# An antibody interface on bacterial NusG

A tyrosine in a loop of the bacterial transcription antitermination protein NusG lay at the heart of this site, met by both the heavy and light chains of an antibody Fv.

Target sequence: MARQINTGERNWYAIHTYAGYEDNVARNLKQRIQSLAKEDKIFNVIVPKEKKIKIRGGKRETIEEKIYPGYVLVEMIVTDDSWYVVRNTPSVTGFIGAGTIPTPLSKEEVDSLMKRMGWSV

Starting antibody: VH: EVQLVESGGGLVKPGGSLKLSCAASGFTFSSYSMSWVRQTPEKRLEWVAMIQHNGSQKYYPDSVKGRFTISRDNAKNTLYLQMSSLRSEDTAMYYCARRDFLGIFEYWGQGTLVTVSS VL: DIQMTQSPASQSASLGESVTITCLASQTIYTALAWYQQKPGKSPQLLIYAASRLGDGVPSRFSGSGSGTKFSFKISSLQAEDFVSYYCQQNLNTLTTFGGGTKLEIK

Predicted complex (target, then binder):
């Protein structure tokens, strides 16, 4: 199936990983972007987390919980090359989308996620 | 607030046709993939159609492929389901649902009932 | 197609008890599983996404777990409003499928 959605547009996309490998995938993909010189097409890689406060043994602790276990978000322009770099990162099982074509997150989805992570609005 | 309102259901004979509509409001309709999901009299939930945000790709399970056509008019914030060659097993409550980036349905309409009977 | 086998089809329980509902996928779906509640006469409402994460406003007595092919949904300390129907959904690919449902009835 041809990967023919390259519009030159910079969007956020979701990739699926094996559960528990999200941080490893993000780290490995960041290194692959650098070593393969793809910083002009792949701009950010995040594992969405939110801060929560737990009381344990009478102590207050701040923890970070993954919002979407098994998912990593990537800001990129999708081309055959950039797609290949992301898809072939170890423990990536695929892009979230319809068929083989990645579907970008909407602006509203991106804004809501950034707010939930405590990033500036 | 996100709202989805289905219409166009009714009674139709086997072999007949019917077109459902879903009016969307409270969100940027053109940014979201949309689906139709039906619930049979036996209470089974069945996904029956999905269309990408820009209308470029449409997907169906084998049970309705060739008989149902999903479409959208992003200028009118409206989703459609054209049903033809209807069978008794197509009798169901038809829900319009917004598909998020994970492929799940947080927002559903109230449904519109389609009855296929002689 | 990925078949989802949900069990039990019905379950009786008393107020304050806990129940567990299971969905089995015919192949690995990793963590791509959601759980829905459906009250009579209403459309389904999302409770759990990504196998284990609560949707907004969902009470903490609801929980989900699992990955791969076996998934569990648990309601702790059952309340009167919980005696309704529940469905799982695999959302791995565009050919999404639902479990057969579980009707929870008060003893």
């Amino acid at each position: 199936m041809a990967r023919q959605i390259n519009t030159g547009e910079r969007n956020w996309y979701a990739i699926h990983t094996y559960a528990g490998y999200e941080d490893n995938v993000a780290r490995n993909l960041k290194q692959r972007i650098q070593s393969l010189a793809k910083e002009d097409k792949i701009f950010n890689v995040i594992v969405p987390k939110e801060k929560k406060i737990k009381i344990r043994g009478g102590k207050r602790e701040t923890i970070e919980e993954k919002i979407y276990p098994g998912y990593v978000l990537v800001e990129m322009i999708v081309t055959d090359d950039s797609w290949y770099v992301v898809r072939n990162t170890p423990s990536v099982t695929g892009f979230i989308g319809a068929g083989t074509i990645p579907t970008p997150l909407s602006k509203e989805e991106v804004d809501s996620l950034m707010k939930r992570m405590g990033w500036s609005v | 607030e996100v709202q989805l309102v289905e219409s166009g259901g009714g009674l139709v004979k086997p072999g007949g046709s019917l077109k459902l509509s879903c009016a969307a409001s409270g969100f940027t309709f053109s940014s979201y993939s949309m689906s139709w999901v039906r619930q049979t009299p036996e209470k089974r939930l069945e996904w029956v159609a999905m269309i990408q945000h820009n209308g470029s790709q449409k997907y169906y399970p084998d049970s309705v492929k060739g008989r149902f056509t999903i479409s959208r008019d992003n200028a009118k914030n409206t989703l459609y389901l054209q049903m033809s060659s209807l069978r008794s097993e197509d009798t169901a409550m038809y829900y319009c649902a917004r598909r998020d980036f994970l492929g799940i349905f947080e927002y559903w309409g109230q449904g519109t009932l389609v009855t296929v009977s002689s | 197609d990925i078949q989802m086998t949900q069990s039990p089809a019905s379950q009786s329980a008393s107020l304050g008890e806990s129940v567990t509902i299971t969905c089995l996928a015919s192949q690995t779906i990793y963590t791509a599983l959601a759980w829905y509640q459906q009250k009579p006469g209403k459309s389904p409402q999302l409770l759990i996404y990504a196998a284990s994460r609560l949707g907004d406003g969902v009470p903490s007595r609801f929980s989900g777990s699992g990955s791969g092919t076996k998934f569990s949904f648990k309601i702790s300390s059952l309340q009167a409003e919980d005696f309704v129907s529940y469905y799982c959904q695999q959302n791995l690919n565009t050919l999404t499928t639902f479990g057969g449902g579980t009707k929870l009835e008060i003893k």

That tyrosine was Tyr68. Antibody residues are marked heavy or light and numbered sequentially along each chain; all others belong to NusG. Every structure and outcome here came from prediction, and none from experiment. Each design was compared with its parent, the best design up to that point.

## The rim and the heavy CDR3 loop

Design 1 put lysine in place of heavy Thr28, glutamine in place of heavy Arg99 and leucine in place of light Arg53. The predicted effect was strongly negative. In the parent, heavy Thr28 hydrogen-bonded to Glu108, and light Arg53 to the Lys66 backbone while resting on Pro69; heavy Arg99 had no stable contact. Leucine's side chain cannot hydrogen-bond, but the variant could not be placed reliably, leaving the cause open.

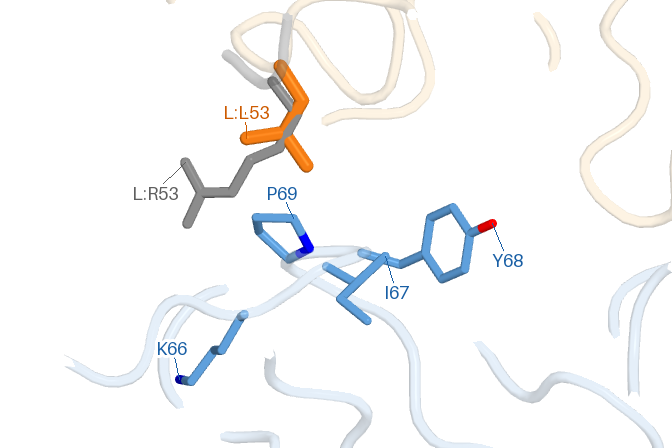
Leucine in place of light Arg53 near Lys66 and Pro69, with the old side chain gray, the new one orange and target residues blue. Dashes in these pictures mark polar contacts in a single prediction; the description keeps to bonds found in a majority of the models.

Design 2, with asparagine in place of heavy His53 and glutamine in place of heavy Phe101, was heavily disfavored by the calculation. No dependable binding mode emerged. Heavy His53 had only grazed Thr103 and Pro104, whereas heavy Phe101 had lain against Ala14, Tyr68, Leu105 and Glu109. A polar amide probably suited that largely hydrophobic patch poorly.

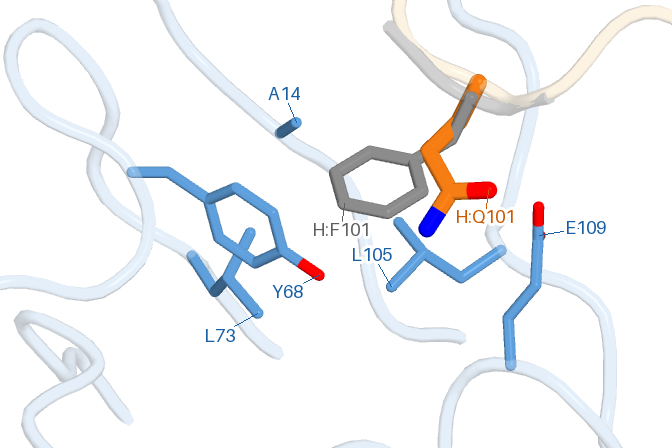
Glutamine in place of heavy Phe101, overlaid on the parent's pose near Ala14, Tyr68 and Leu105.

Design 3 placed isoleucine in place of heavy Leu102 and lysine in place of light Arg53. The calculation favored it, and it became the parent. Isoleucine preserved the packing on Tyr68 and Tyr71. Lysine kept arginine's contacts and added a salt bridge to Glu65, despite the nearby positive charge of Lys52. Elsewhere, light Asp56 paired with Arg116 and heavy Ser31 bonded to Ser106, while light Thr31 lost its bond to Pro69. The new charge pairs may explain the gain, though neither mutation was tested alone.

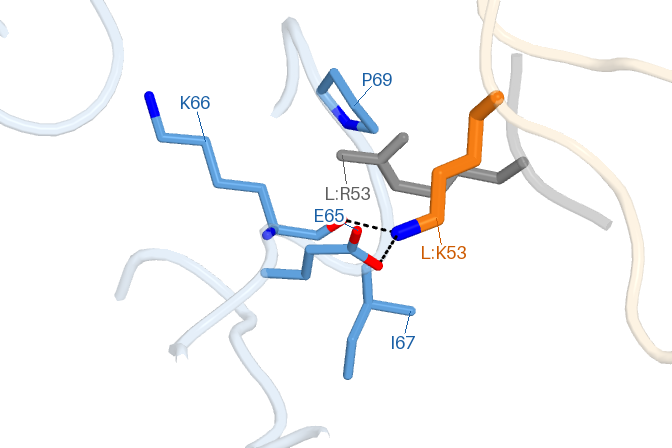
Lysine in place of light Arg53, with Glu65, Lys66 and Pro69.

## The surfaces around Tyr18 and Ala98

For design 4, arginine in place of light Tyr30 and serine in place of light Thr94, the predicted effect was negative. Arginine covered His16, Tyr18 and Thr93 as tyrosine had. Serine touched Ala98 but lacked threonine's hydrogen bond to the Gly97 backbone, and the light Asp56 salt bridge disappeared. These losses may have outweighed new bonds from heavy Tyr32 to Glu108 and heavy Tyr59 to Ala98.

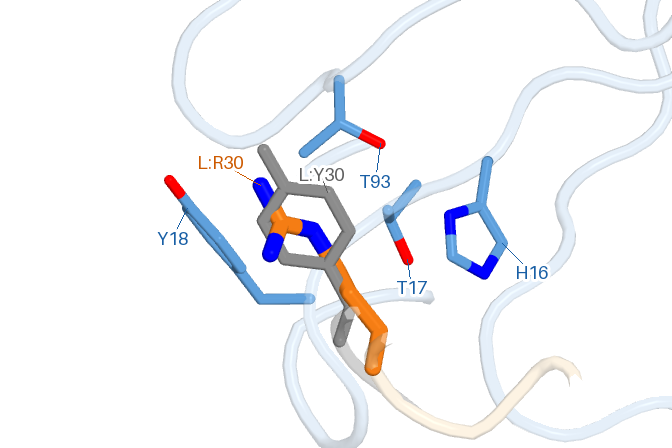
Arginine in place of light Tyr30, with His16, Tyr18 and Thr93.

Design 5 combined arginine in place of heavy Gln52 with alanine in place of heavy Ile102. It was strongly disfavored, and its position on the target was uncertain. Glutamine had hydrogen-bonded to Thr103, and isoleucine had packed on Tyr68 and Tyr71. Alanine was probably too small to cover those rings, though the long, charged arginine may also have interfered.

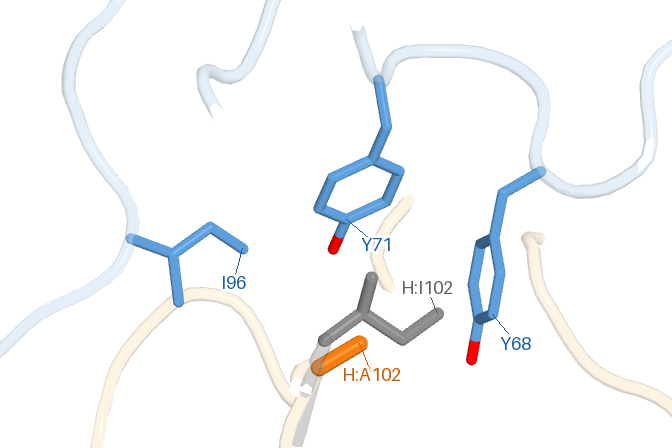
Alanine in place of heavy Ile102, with Tyr68, Tyr71 and Ile96.

Design 6 carried tyrosine in place of heavy Gln52, asparagine in place of heavy Tyr59 and histidine in place of light Asn91. The predicted effect was positive, and all three were carried forward. Where glutamine had bonded to Thr103, tyrosine lay against it and hydrogen-bonded to the Pro104 backbone. The other mutations gave up packing on Ala98 and a bond to Tyr71, respectively. Tyrosine, offering both a broad ring and a hydroxyl, was therefore the likeliest source of the gain.

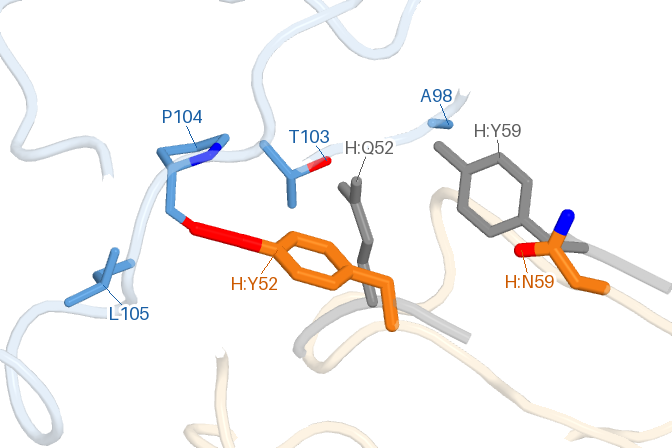
Tyrosine in place of heavy Gln52 and asparagine in place of heavy Tyr59, with Ala98, Thr103 and Pro104.

Design 7 had glutamate in place of heavy Asp100 and phenylalanine in place of light Tyr30, a pair the calculation disfavored. Aspartate's marginal contact with Tyr68 and Glu109 vanished, while phenylalanine retained the packing on His16, Tyr18 and Thr93. These small differences did not explain the result.

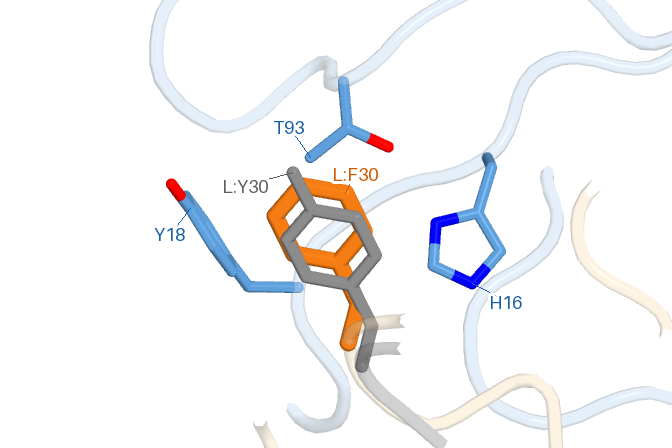
Phenylalanine in place of light Tyr30, with His16, Tyr18 and Thr93.

In design 8, valine in place of heavy Phe29 and glutamate in place of heavy Gln57 had a positive predicted effect, making this the new parent. Heavy position 29 had no lasting target contact with either side chain, and heavy position 57 only brushed the surface. Their neighbors changed more: heavy Tyr52 now packed on Ala98 and bonded to its backbone, and heavy His53 bonded to the Pro104 backbone, although heavy Thr28 lost its bond to Glu108. The benefit was plausibly indirect, through a resettling of the loops.

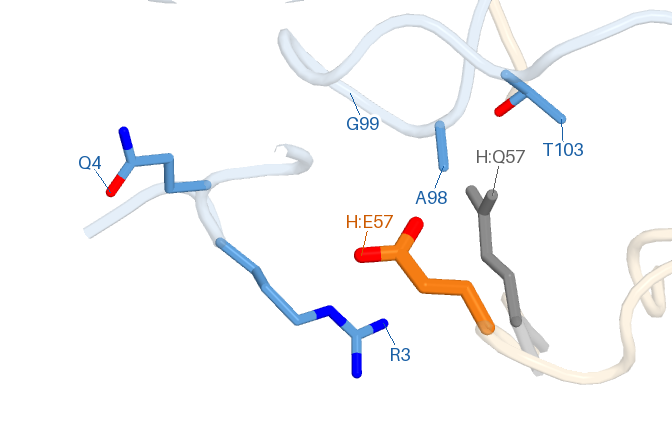
Glutamate in place of heavy Gln57, with Ala98, Gly99 and Thr103.

Design 9 introduced histidine in place of heavy Tyr52, arginine in place of heavy Ser56 and asparagine in place of heavy Phe101. The predicted effect was sharply negative, with no convincing docked arrangement. The serine had made no regular contact, but tyrosine had engaged Ala98 and Thr103, and phenylalanine Ala14, Tyr68, Leu73 and Leu105. As in design 2, an amide probably served that hydrophobic patch badly, though the shorter histidine could have contributed.

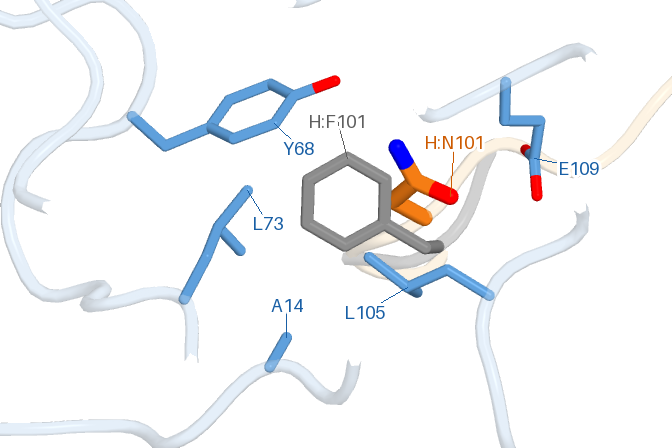
Asparagine in place of heavy Phe101, with Ala14, Tyr68, Leu73 and Leu105.

## The light CDR1 and CDR2 loops

Design 10, with asparagine in place of light Tyr30 and threonine in place of light Ser52, came out essentially neutral, so the parent stayed. Asparagine still packed on His16 and Tyr18, and exchanged the Thr93 contact for a hydrogen bond to the Thr17 backbone, which may have compensated for the missing ring. Neither residue at light position 52 engaged the target consistently.

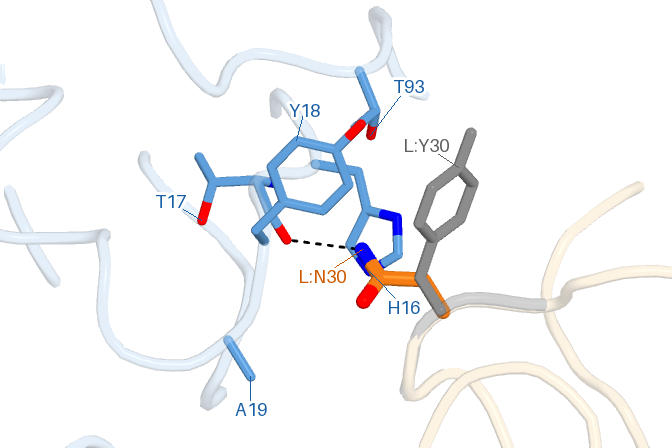
Asparagine in place of light Tyr30, with His16, Thr17 and Tyr18.

Design 11 put isoleucine in place of light Lys53 and tryptophan in place of light Asp56, and was disfavored by the calculation. Isoleucine kept only the Pro69 contact, losing the Glu65 salt bridge, the Lys66 backbone bond and packing on Ile67. Tryptophan found no stable partner where aspartate had paired with Arg116. Those losses apparently outweighed relief from the like charges of Lys52 and Glu50, and a new backbone bond from heavy Phe101 to Glu109.

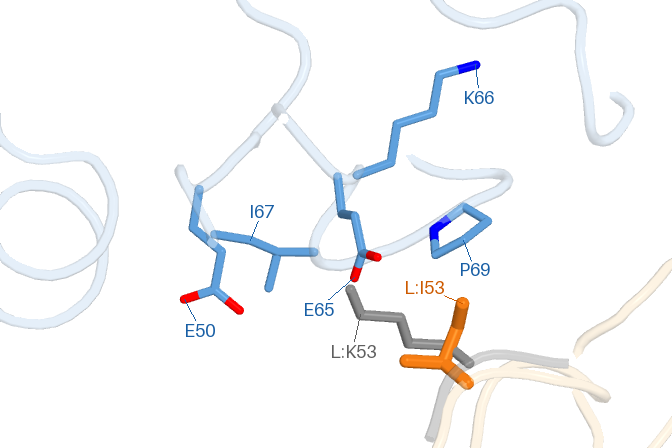
Isoleucine in place of light Lys53, with Glu65, Lys66 and Pro69.

## Around Glu108, Glu109 and the periphery

Design 12 paired aspartate in place of heavy Ser31 with proline in place of heavy Phe101. Its predicted effect was negative. Aspartate kept the backbone bond to Ser106, but set a negative charge beside Glu108, to which serine had hydrogen-bonded. Proline touched Tyr68, Leu105 and Glu109 without reaching Ala14 or Leu73. Heavy Asp100 gained a bond to Tyr68, while light Asp56 lost its salt bridge. Both repulsion and poorer filling of the patch were plausible causes.

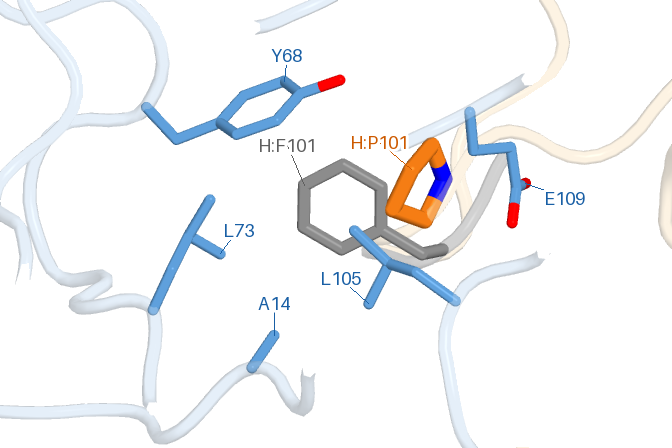
Proline in place of heavy Phe101, with Ala14, Tyr68, Leu73 and Leu105.

In design 13, tyrosine in place of heavy Phe27 and asparagine in place of heavy Ser56 made no appreciable predicted difference and were not kept. Phenylalanine had merely skimmed Glu108, and neither new residue held onto the target. A backbone bond from heavy Phe101 to Glu109 appeared without evident benefit.

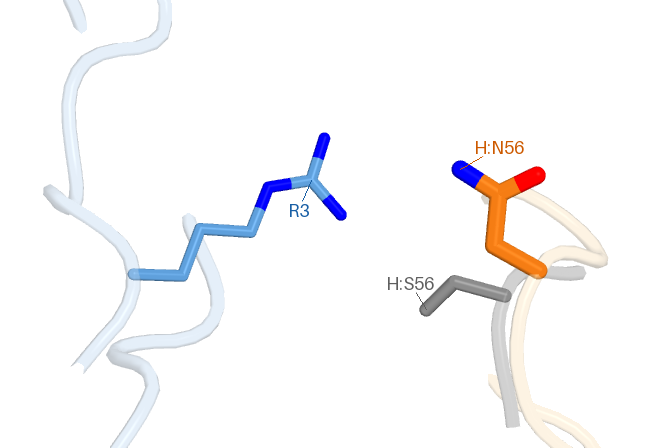
Asparagine in place of heavy Ser56, with Arg3 of the target.

Design 14 had asparagine in place of heavy Asp100, asparagine in place of light Tyr30 and tyrosine in place of light Thr94. The calculation rated it level with the parent, which was retained. Heavy position 100 still only grazed Tyr68 and Glu109, and light Asn30 again traded Thr93 for the Thr17 backbone. The tyrosine packed on Ala98 and Gly99, where threonine had made scant contact, and heavy Phe101 engaged Glu109. Extra contacts thus did not guarantee improvement.

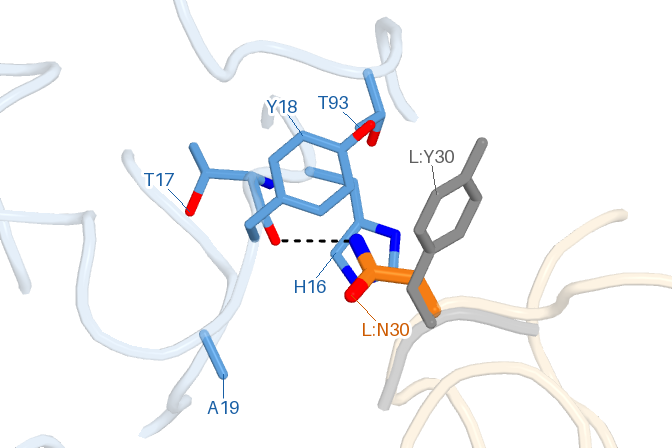
Asparagine in place of light Tyr30, with His16, Thr17 and Thr93.

## The interface as a whole

The best overall was design 8, which also carried the mutations of designs 3 and 6. The calculation strongly favored it over the starting antibody and modelled its interface with confidence.

Final antibody: VH: EVQLVESGGGLVKPGGSLKLSCAASGFTVSSYSMSWVRQTPEKRLEWVAMIYHNGSEKNYPDSVKGRFTISRDNAKNTLYLQMSSLRSEDTAMYYCARRDFIGIFEYWGQGTLVTVSS VL: DIQMTQSPASQSASLGESVTITCLASQTIYTALAWYQQKPGKSPQLLIYAASKLGDGVPSRFSGSGSGTKFSFKISSLQAEDFVSYYCQQHLNTLTTFGGGTKLEIK

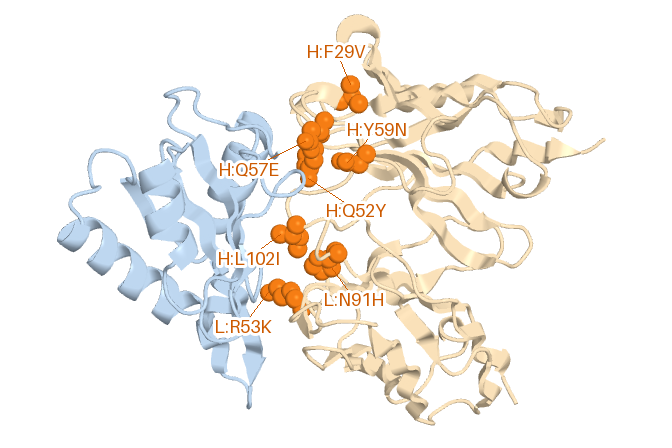
The final complex, with the target pale blue, the antibody pale orange and side chains that differ from the start as orange spheres.

Since mutations always came in groups, preferences at single positions remained inferences. The predictions favored a hydrophobic core around Tyr68: phenylalanine at heavy 101, reaching Ala14, Leu73 and Leu105, and a bulky aliphatic residue such as isoleucine at heavy 102, against Tyr71. Beside it, light Tyr49, never varied, packed on Tyr68 and bonded to the Ile67 backbone.

Around that core, the favored designs had tyrosine at heavy 52 against Ala98 and Thr103, serine at heavy 31 by Ser106 and Glu108, and complementary charges in light Lys53 for Glu65 and light Asp56 for Arg116. Light 30 accepted tyrosine or asparagine, both neutral and able to hydrogen-bond. The predictions argued against amides or proline at heavy 101, alanine at heavy 102, arginine or histidine at heavy 52, an acid facing Glu108, and hydrophobic replacements for the light chain's charged pair.